Scientist: How does a small helical protein grip a surface where aromatic and aliphatic side chains lie among charges of both signs? It has to cover the greasy parts without burying an unpaired charge. Our target is a YoeB family toxin from a type II toxin-antitoxin system in Loigolactobacillus.

The target sequence is: MGNFKVLEHHSITKQRTKLAQAQLLNIYEHILDQLADNPFTQNYQMELLEPRNKRPKTYSMRINNQHRVVYTVDKATKTVRVWSAWTHYEKTVKQLKQ

The starting minibinder is: QGLSFDEIQEQMTNIMLNFAKEMKKQKNFPLDEAEEQLEDRFEAFSEKQGLTGEEDEFFFETILYYNIHQFKKIFKILKSQ

The two are predicted to dock like this:
């Protein structure tokens, strides 16, 4: 197994409740397992976000069409930090199209 | 009175949405300039919040980059119509 420590930002506590209510907590936990094993895999439609000129690289993995796990990786300490898992992307895009 | 982290994230989403609506009305605004203007709006919002400390700044920057990434997807969709 990988040796990455996965730490959740404290805002995730309330989002876990929302994920559970939406029956998404199981897939969220599987994503955390993937992050602990290998946060750089292309699983879960992983995307590298654009942190190029300011901060450590930021990534996301897909929970469903509405929500993604947003995380950063510190290779030196082998630590993954999860900053959000309740992102509302697809609802927003549909609103703009209509 | 400060906003909670949940409220900060929601307001940054609203900032991005409002900016996308403005860009929808403009015919030939380059994506790279739009990204810079959106980042400026996020930084102005951050200054109003008085975020200090390494963890809070990392939170803000991470959410900022996520919203920039989503804005780019929306921008491409809007301009392809």
């Amino acid at each position: 197994m990988g040796n990455f420590k996965v730490l959740e930002h404290h805002s995730i506590t309330k989002q876990r409740t929302k994920l559970a209510q939406a029956q998404l907590l199981n897939i969220y936990e599987h994503i955390l397992d993937q992050l602990a094993d290998n946060p750089f895999t292309q699983n879960y439609q992983m995307e590298l976000l654009e942190p190029r000129n300011k901060r450590p690289k930021t990534y996301s993995m897909r929970i469903n069409n509405q929500h993604r796990v947003v995380y950063t990786v510190d290779k030196a300490t082998k630590t993954v930090r999860v900053w959000s898992a309740w992102t509302h992307y697809e609802k927003t895009v549909k609103q703009l199209k209509q | 009175q400060g906003l909670s982290f949940d409220e900060i994230q929601e307001q940054m989403t609203n900032i991005m949405l409002n900016f996308a609506k403005e860009m929808k009305k403009q015919k030939n605004f380059p994506l790279d300039e739009a990204e810079e203007q959106l980042e400026d709006r996020f930084e102005a919002f951050s200054e109003k919040q008085g975020l200090t400390g390494e963890e809070d700044e990392f939170f803000f920057e991470t959410i900022l980059y996520y919203n920039i990434h989503q804005f780019k997807k929306i921008f491409k969709i809007l301009k392809s119509q």

Colleague: All the structures and outcomes we discuss are computed predictions, with no measurement behind them. The binder meets the toxin mainly through helices 1 and 3. Each round starts from the best design so far, and only superior variants are carried forward.

Scientist: What does Glu57→Trp/Gln70→Tyr, in helix 3, do?

Colleague: It is level with the start by the score. Position 57 has no steady target partner either way. Tyr70 rests against target Tyr89, as glutamine does, and adds a hydrogen bond to target Glu47, but the pair brings no net gain.

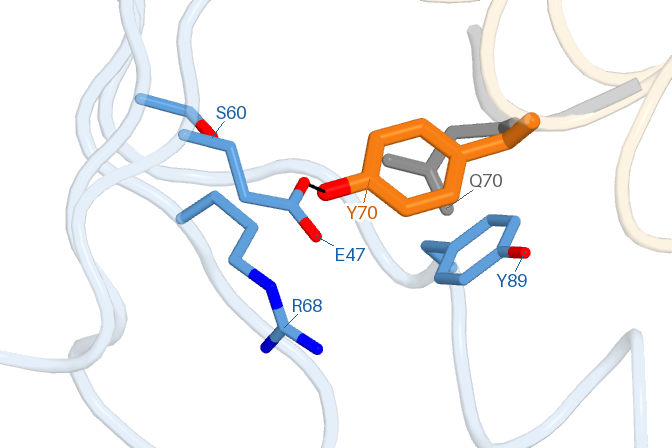
Gln70→Tyr is shown with the old side chain gray, the new one orange, and target Glu47, Ser60, Arg68 and Tyr89 blue. Only one of the repeated predictions is pictured each time, with dashes for its possible hydrogen bonds; only those that persist from model to model count as bonds in the text.

Scientist: And Phe59→Lys, in the same helix?

Colleague: That is inferior by the score. Phe59 lies against target His9 and Trp83, whereas the lysine variant cannot be placed reliably. A flexible, charged chain is probably a poor substitute for a flat face beside those rings.

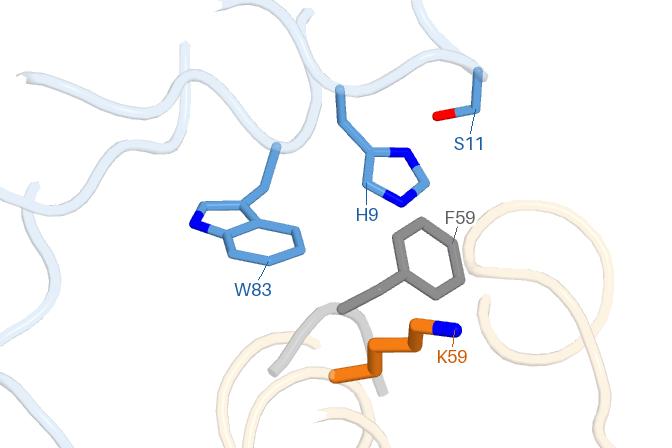
Phe59→Lys is shown with target His9, Ser11 and Trp83.

Scientist: What about Asp6→Tyr/Gln9→Leu in helix 1?

Colleague: The pair is inferior. Asp6 only grazes target Ser11, Lys14 and Gln15, but Gln9 hydrogen-bonds to target Gln15, Ser84 and the Trp86 backbone. The variant's placement is uncertain. Leucine's side chain cannot make those bonds, a plausible cause, though the bulky tyrosine may contribute.

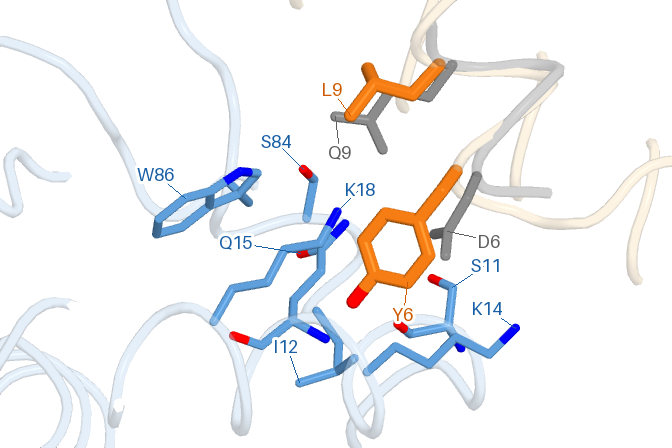
Asp6→Tyr/Gln9→Leu is overlaid on the earlier pose, near target Lys14, Gln15, Ser84 and Trp86.

Scientist: How does Thr62→Tyr fare, in helix 3?

Colleague: By the score it is inferior. Thr62 sits against target Trp83, and with tyrosine no dependable binding arrangement emerges. The space may be too small for a ring.

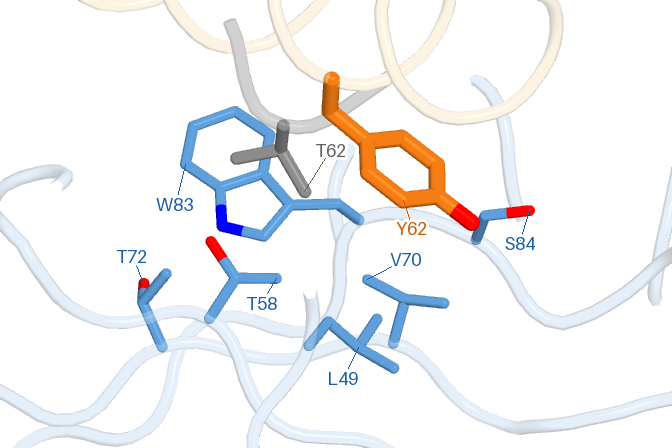
Thr62→Tyr appears with target Leu49, Val70, Thr72 and Trp83.

Scientist: And Phe5→Ala, early in helix 1?

Colleague: Essentially a tie. Phe5 covers target His9 and His10, while alanine just brushes those two and Ser11. The ring seems dispensable despite its contacts.

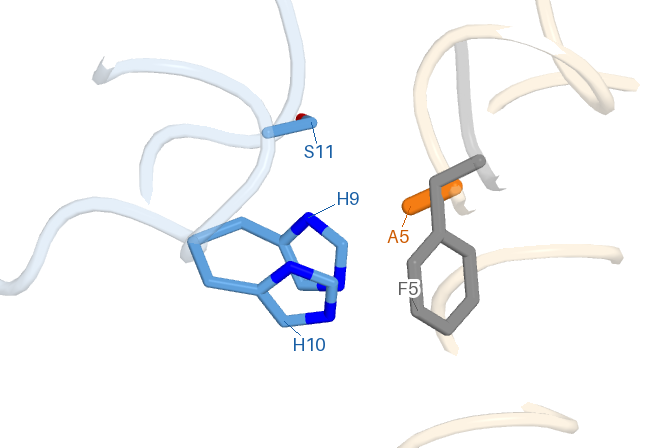
Phe5→Ala is shown beside target His9, His10 and Ser11.

Scientist: What comes of Glu61→Arg in helix 3?

Colleague: The score hardly moves. Glutamate skims target Arg55, and arginine puts a positive charge near target Lys54. Water may screen that repulsion.

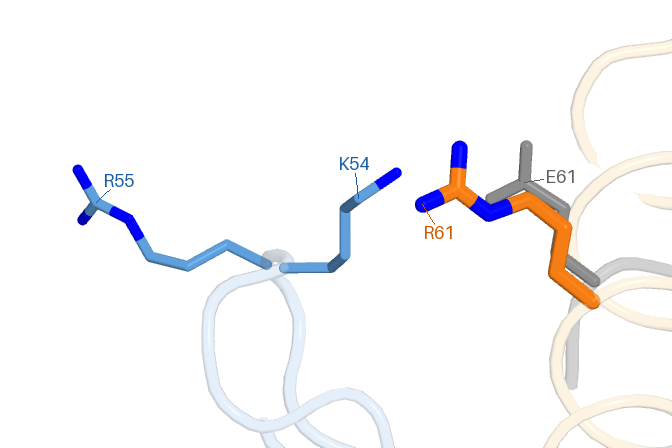
Glu61→Arg is shown with target Lys54 and Arg55.

Scientist: And Phe59→Asn?

Colleague: It is inferior to the start. The ring that meets target His9 and Trp83 is gone, and the complex becomes uncertain. Since neutral asparagine and charged lysine both lose ground, the missing hydrophobic face is a likelier cause than charge alone.

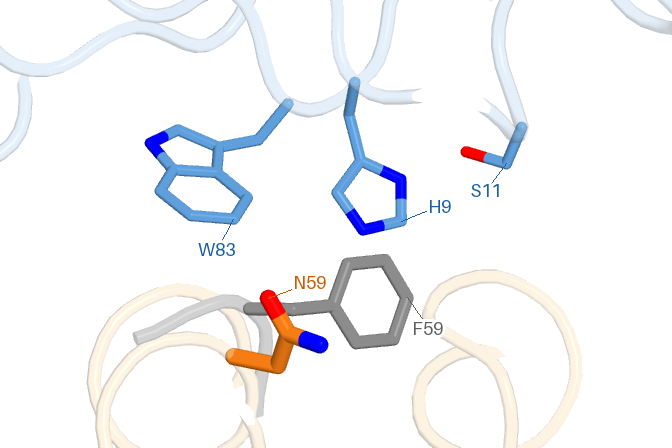
Phe59→Asn appears beside target His9, Ser11 and Trp83.

Scientist: What does Lys21→Leu do in helix 1?

Colleague: It comes out even. Lysine has only a glancing contact with target Leu96, and leucine settles against it, but the added packing brings no evident benefit.

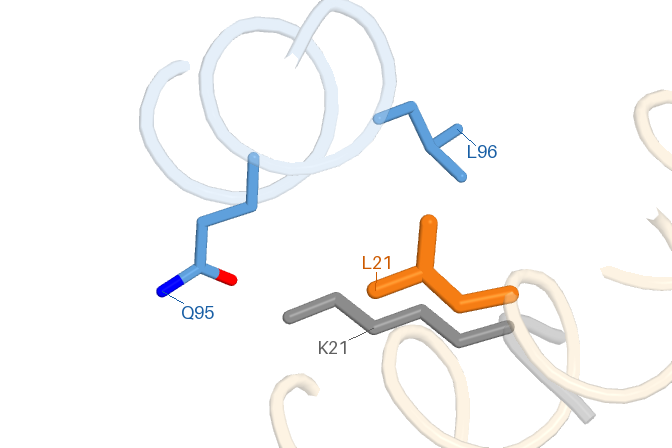
Lys21→Leu is shown with target Gln95 and Leu96.

Scientist: How about Phe5→Thr?

Colleague: That is comparable by the score. Contact shifts from target His9 and His10 to Ser11. Elsewhere, binder Lys72 loses its salt bridge to target Glu50, with no overall penalty.

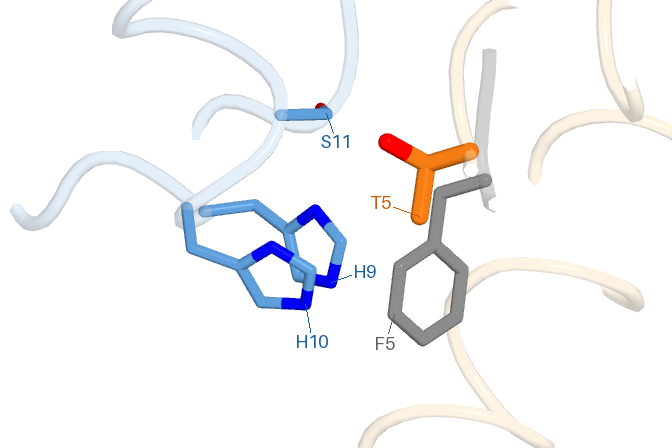
Phe5→Thr appears with target His9, His10 and Ser11.

Scientist: And Phe5→Pro/Asp32→Glu?

Colleague: Level again. Proline keeps the contacts with target His9 and His10 and adds Ser11, while position 32, in helix 2, has no lasting contact either way. Proline is probably tolerated because a helix's first turn does not need its backbone NH groups for helical hydrogen bonds.

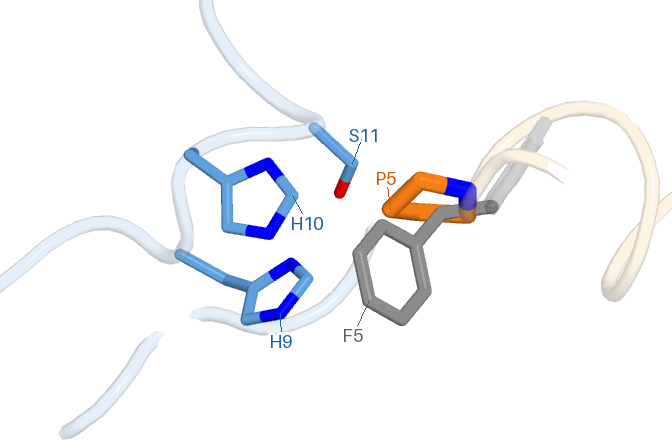
Phe5→Pro is shown near target His9, His10 and Ser11.

Scientist: What happens with Tyr65→Phe in helix 3?

Colleague: The two are on a par. Both rings lie against target Pro51 and Lys54, and phenylalanine also reaches Glu50, while binder His69 loses its hydrogen bond to target Glu47. The tyrosine hydroxyl appears unnecessary.

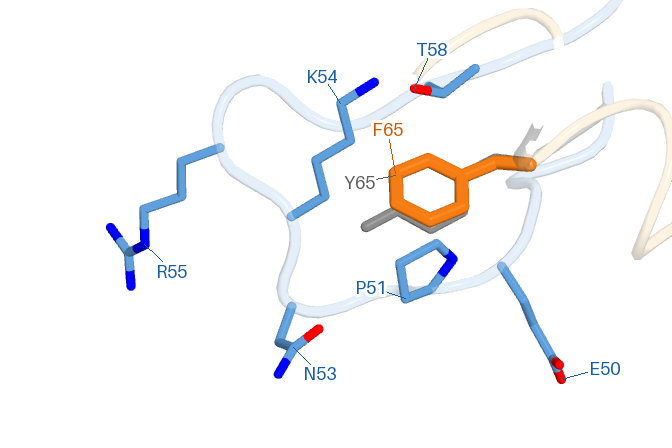
Tyr65→Phe is shown with target Glu50, Pro51 and Lys54.

Scientist: And Asn67→Glu, further along that helix?

Colleague: It is superior by the score and becomes the best design so far. Neither residue has a steady target partner, so the contacts do not explain the gain. Binder Glu35 is no longer close to the like charge of target Glu50, but that also happens in rounds that tie.

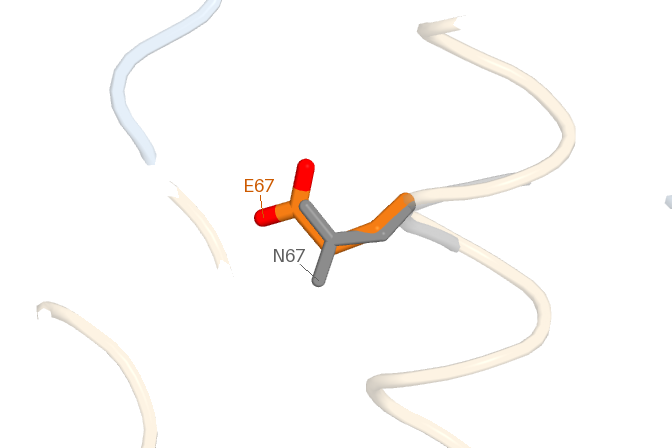
Asn67→Glu is shown with no target residue near enough to draw.

Scientist: With Glu67 in place, what does Tyr65→Leu/Tyr66→Glu do?

Colleague: The pair is superior, and both mutations are kept. Leu65 retains the contacts with target Pro51 and Lys54. Tyr66 lies against target Leu49, Arg68, Val70 and Thr87, whereas Glu66 keeps Val70 and forms a salt bridge with Arg68. Elsewhere, binder Asp6 gains a hydrogen bond to target His88, binder Leu17 meets target Tyr89, and binder Lys24 bonds to the backbone of target Lys97. Pairing the arginine's charge plausibly helps, but neither mutation is tested alone.

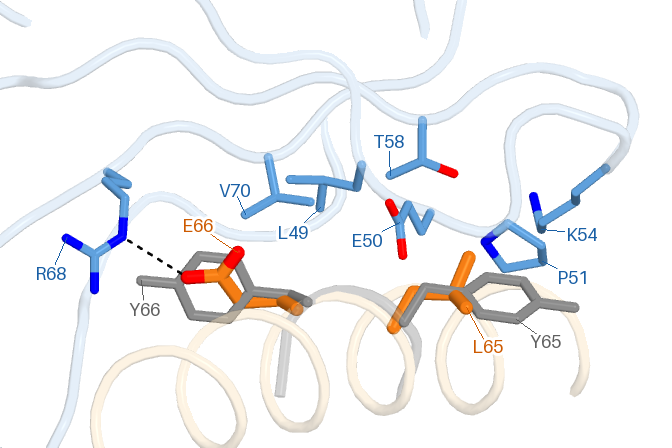
Tyr65→Leu/Tyr66→Glu appears with target Leu49, Pro51, Lys54, Arg68 and Val70.

Scientist: What about Lys72→Ile, also in helix 3?

Colleague: That is far inferior by the score. Lys72 forms a salt bridge with target Glu50, and the isoleucine variant has no trustworthy placement. Swapping a complementary charge for a branched, greasy group may be responsible. Still, the bridge disappears harmlessly with Phe5→Thr, so its loss may not be the whole explanation.

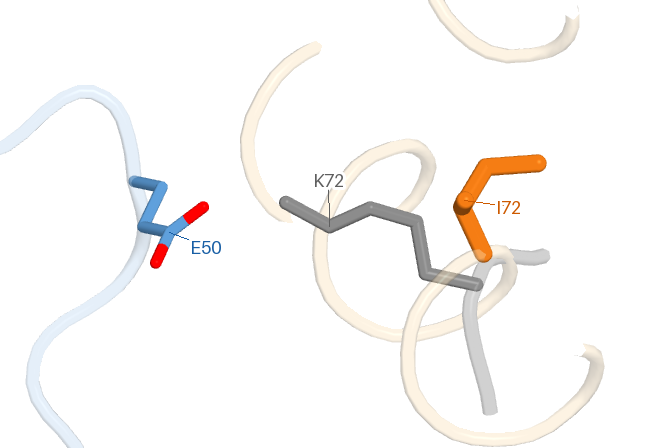
Lys72→Ile is overlaid on the earlier pose, beside target Glu50.

Scientist: And Phe58→Glu, earlier in that helix?

Colleague: This one is superior and is carried forward. Both side chains lean on target Trp83, so the contacts give no clear reason. Glutamate may preserve packing through its methylene groups while offering a tip better suited to water.

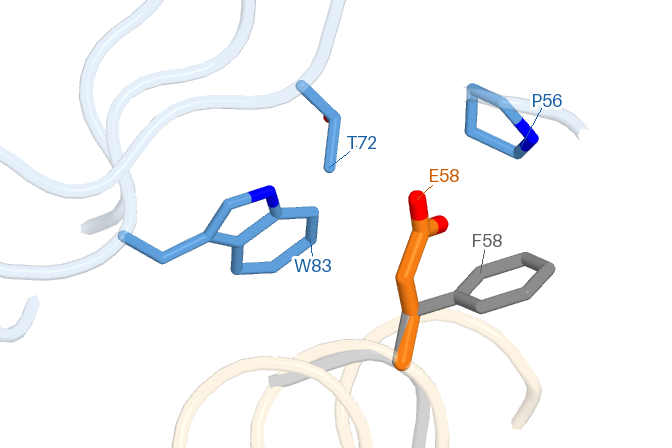
Phe58→Glu is shown with target Pro56, Thr72 and Trp83.

Scientist: How does Lys21→Ala fare?

Colleague: It ties with the best design so far, so lysine stays. In this design Lys21 rests on target Leu96. Alanine scarcely reaches that residue, and binder Ile74 loses contact with it too, suggesting that this packing contributes little.

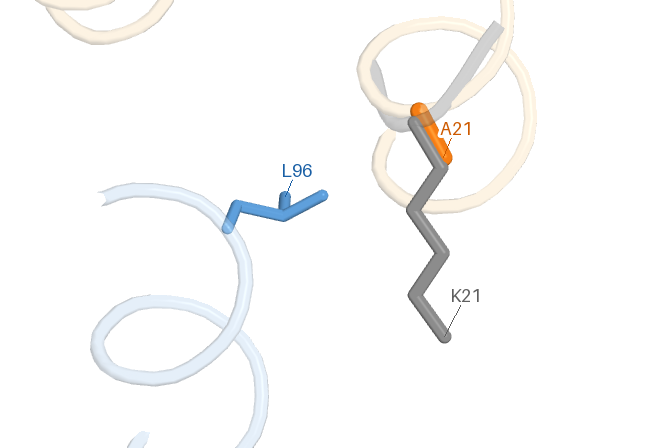
Lys21→Ala appears beside target Leu96.

Scientist: And Glu58→Thr?

Colleague: Threonine is inferior by the score, so glutamate stays. All three residues tried here touch target Trp83, so that contact cannot explain their order. Glutamate's charge, reach or greater helix-forming tendency could matter.

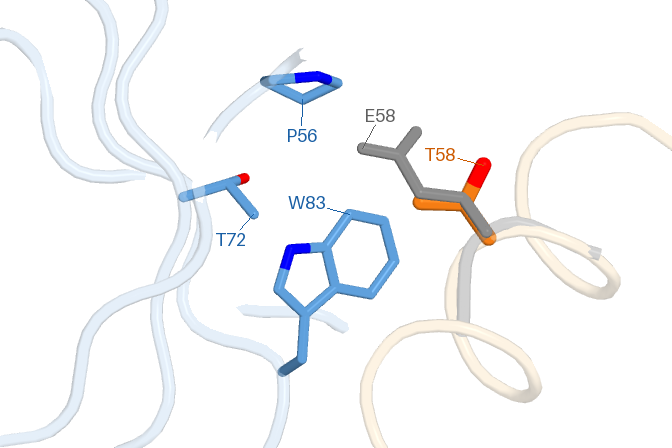
Glu58→Thr is shown near target Pro56, Thr72 and Trp83.

Scientist: Which design is best overall?

Colleague: The one carrying Phe58→Glu/Tyr65→Leu/Tyr66→Glu/Asn67→Glu. It is far superior to the start by the score, and its interface is predicted with confidence.

Its sequence is: QGLSFDEIQEQMTNIMLNFAKEMKKQKNFPLDEAEEQLEDRFEAFSEKQGLTGEEDEEFFETILLEEIHQFKKIFKILKSQ

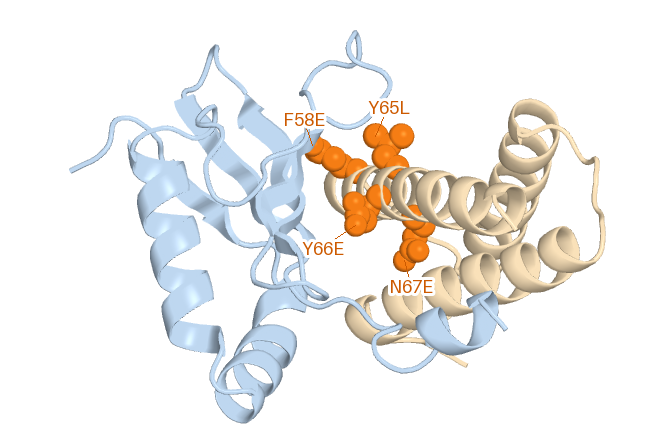
The final complex shows the target in pale blue and the binder in pale orange, with side chains changed from the start as orange spheres.

Scientist: So what does this target want from a binder?

Colleague: The predictions favor a compact hydrophobic contact supported by matched polar groups. On helix 3, that means an aromatic Phe59 against target His9 and Trp83, with a small Thr62 alongside. Binder Glu66 pairs with target Arg68, and binder Lys72 and Lys73 with target Glu50 and Glu47, although Lys73 is never varied. Glutamate is also favored at binder positions 58 and 67, for less clear reasons. On helix 1, Asp6 and Gln9 are best kept polar, together bonding to target Gln15, Lys18, Ser84, His88 and the Trp86 backbone.

Binder positions 5, 21, 61 and 65 accept the replacements tried. The predictions disfavor polar residues at 59, a large ring at 62, threonine at 58, hydrophobic replacement of 6 and 9 together, and above all isoleucine in place of the lysine at 72.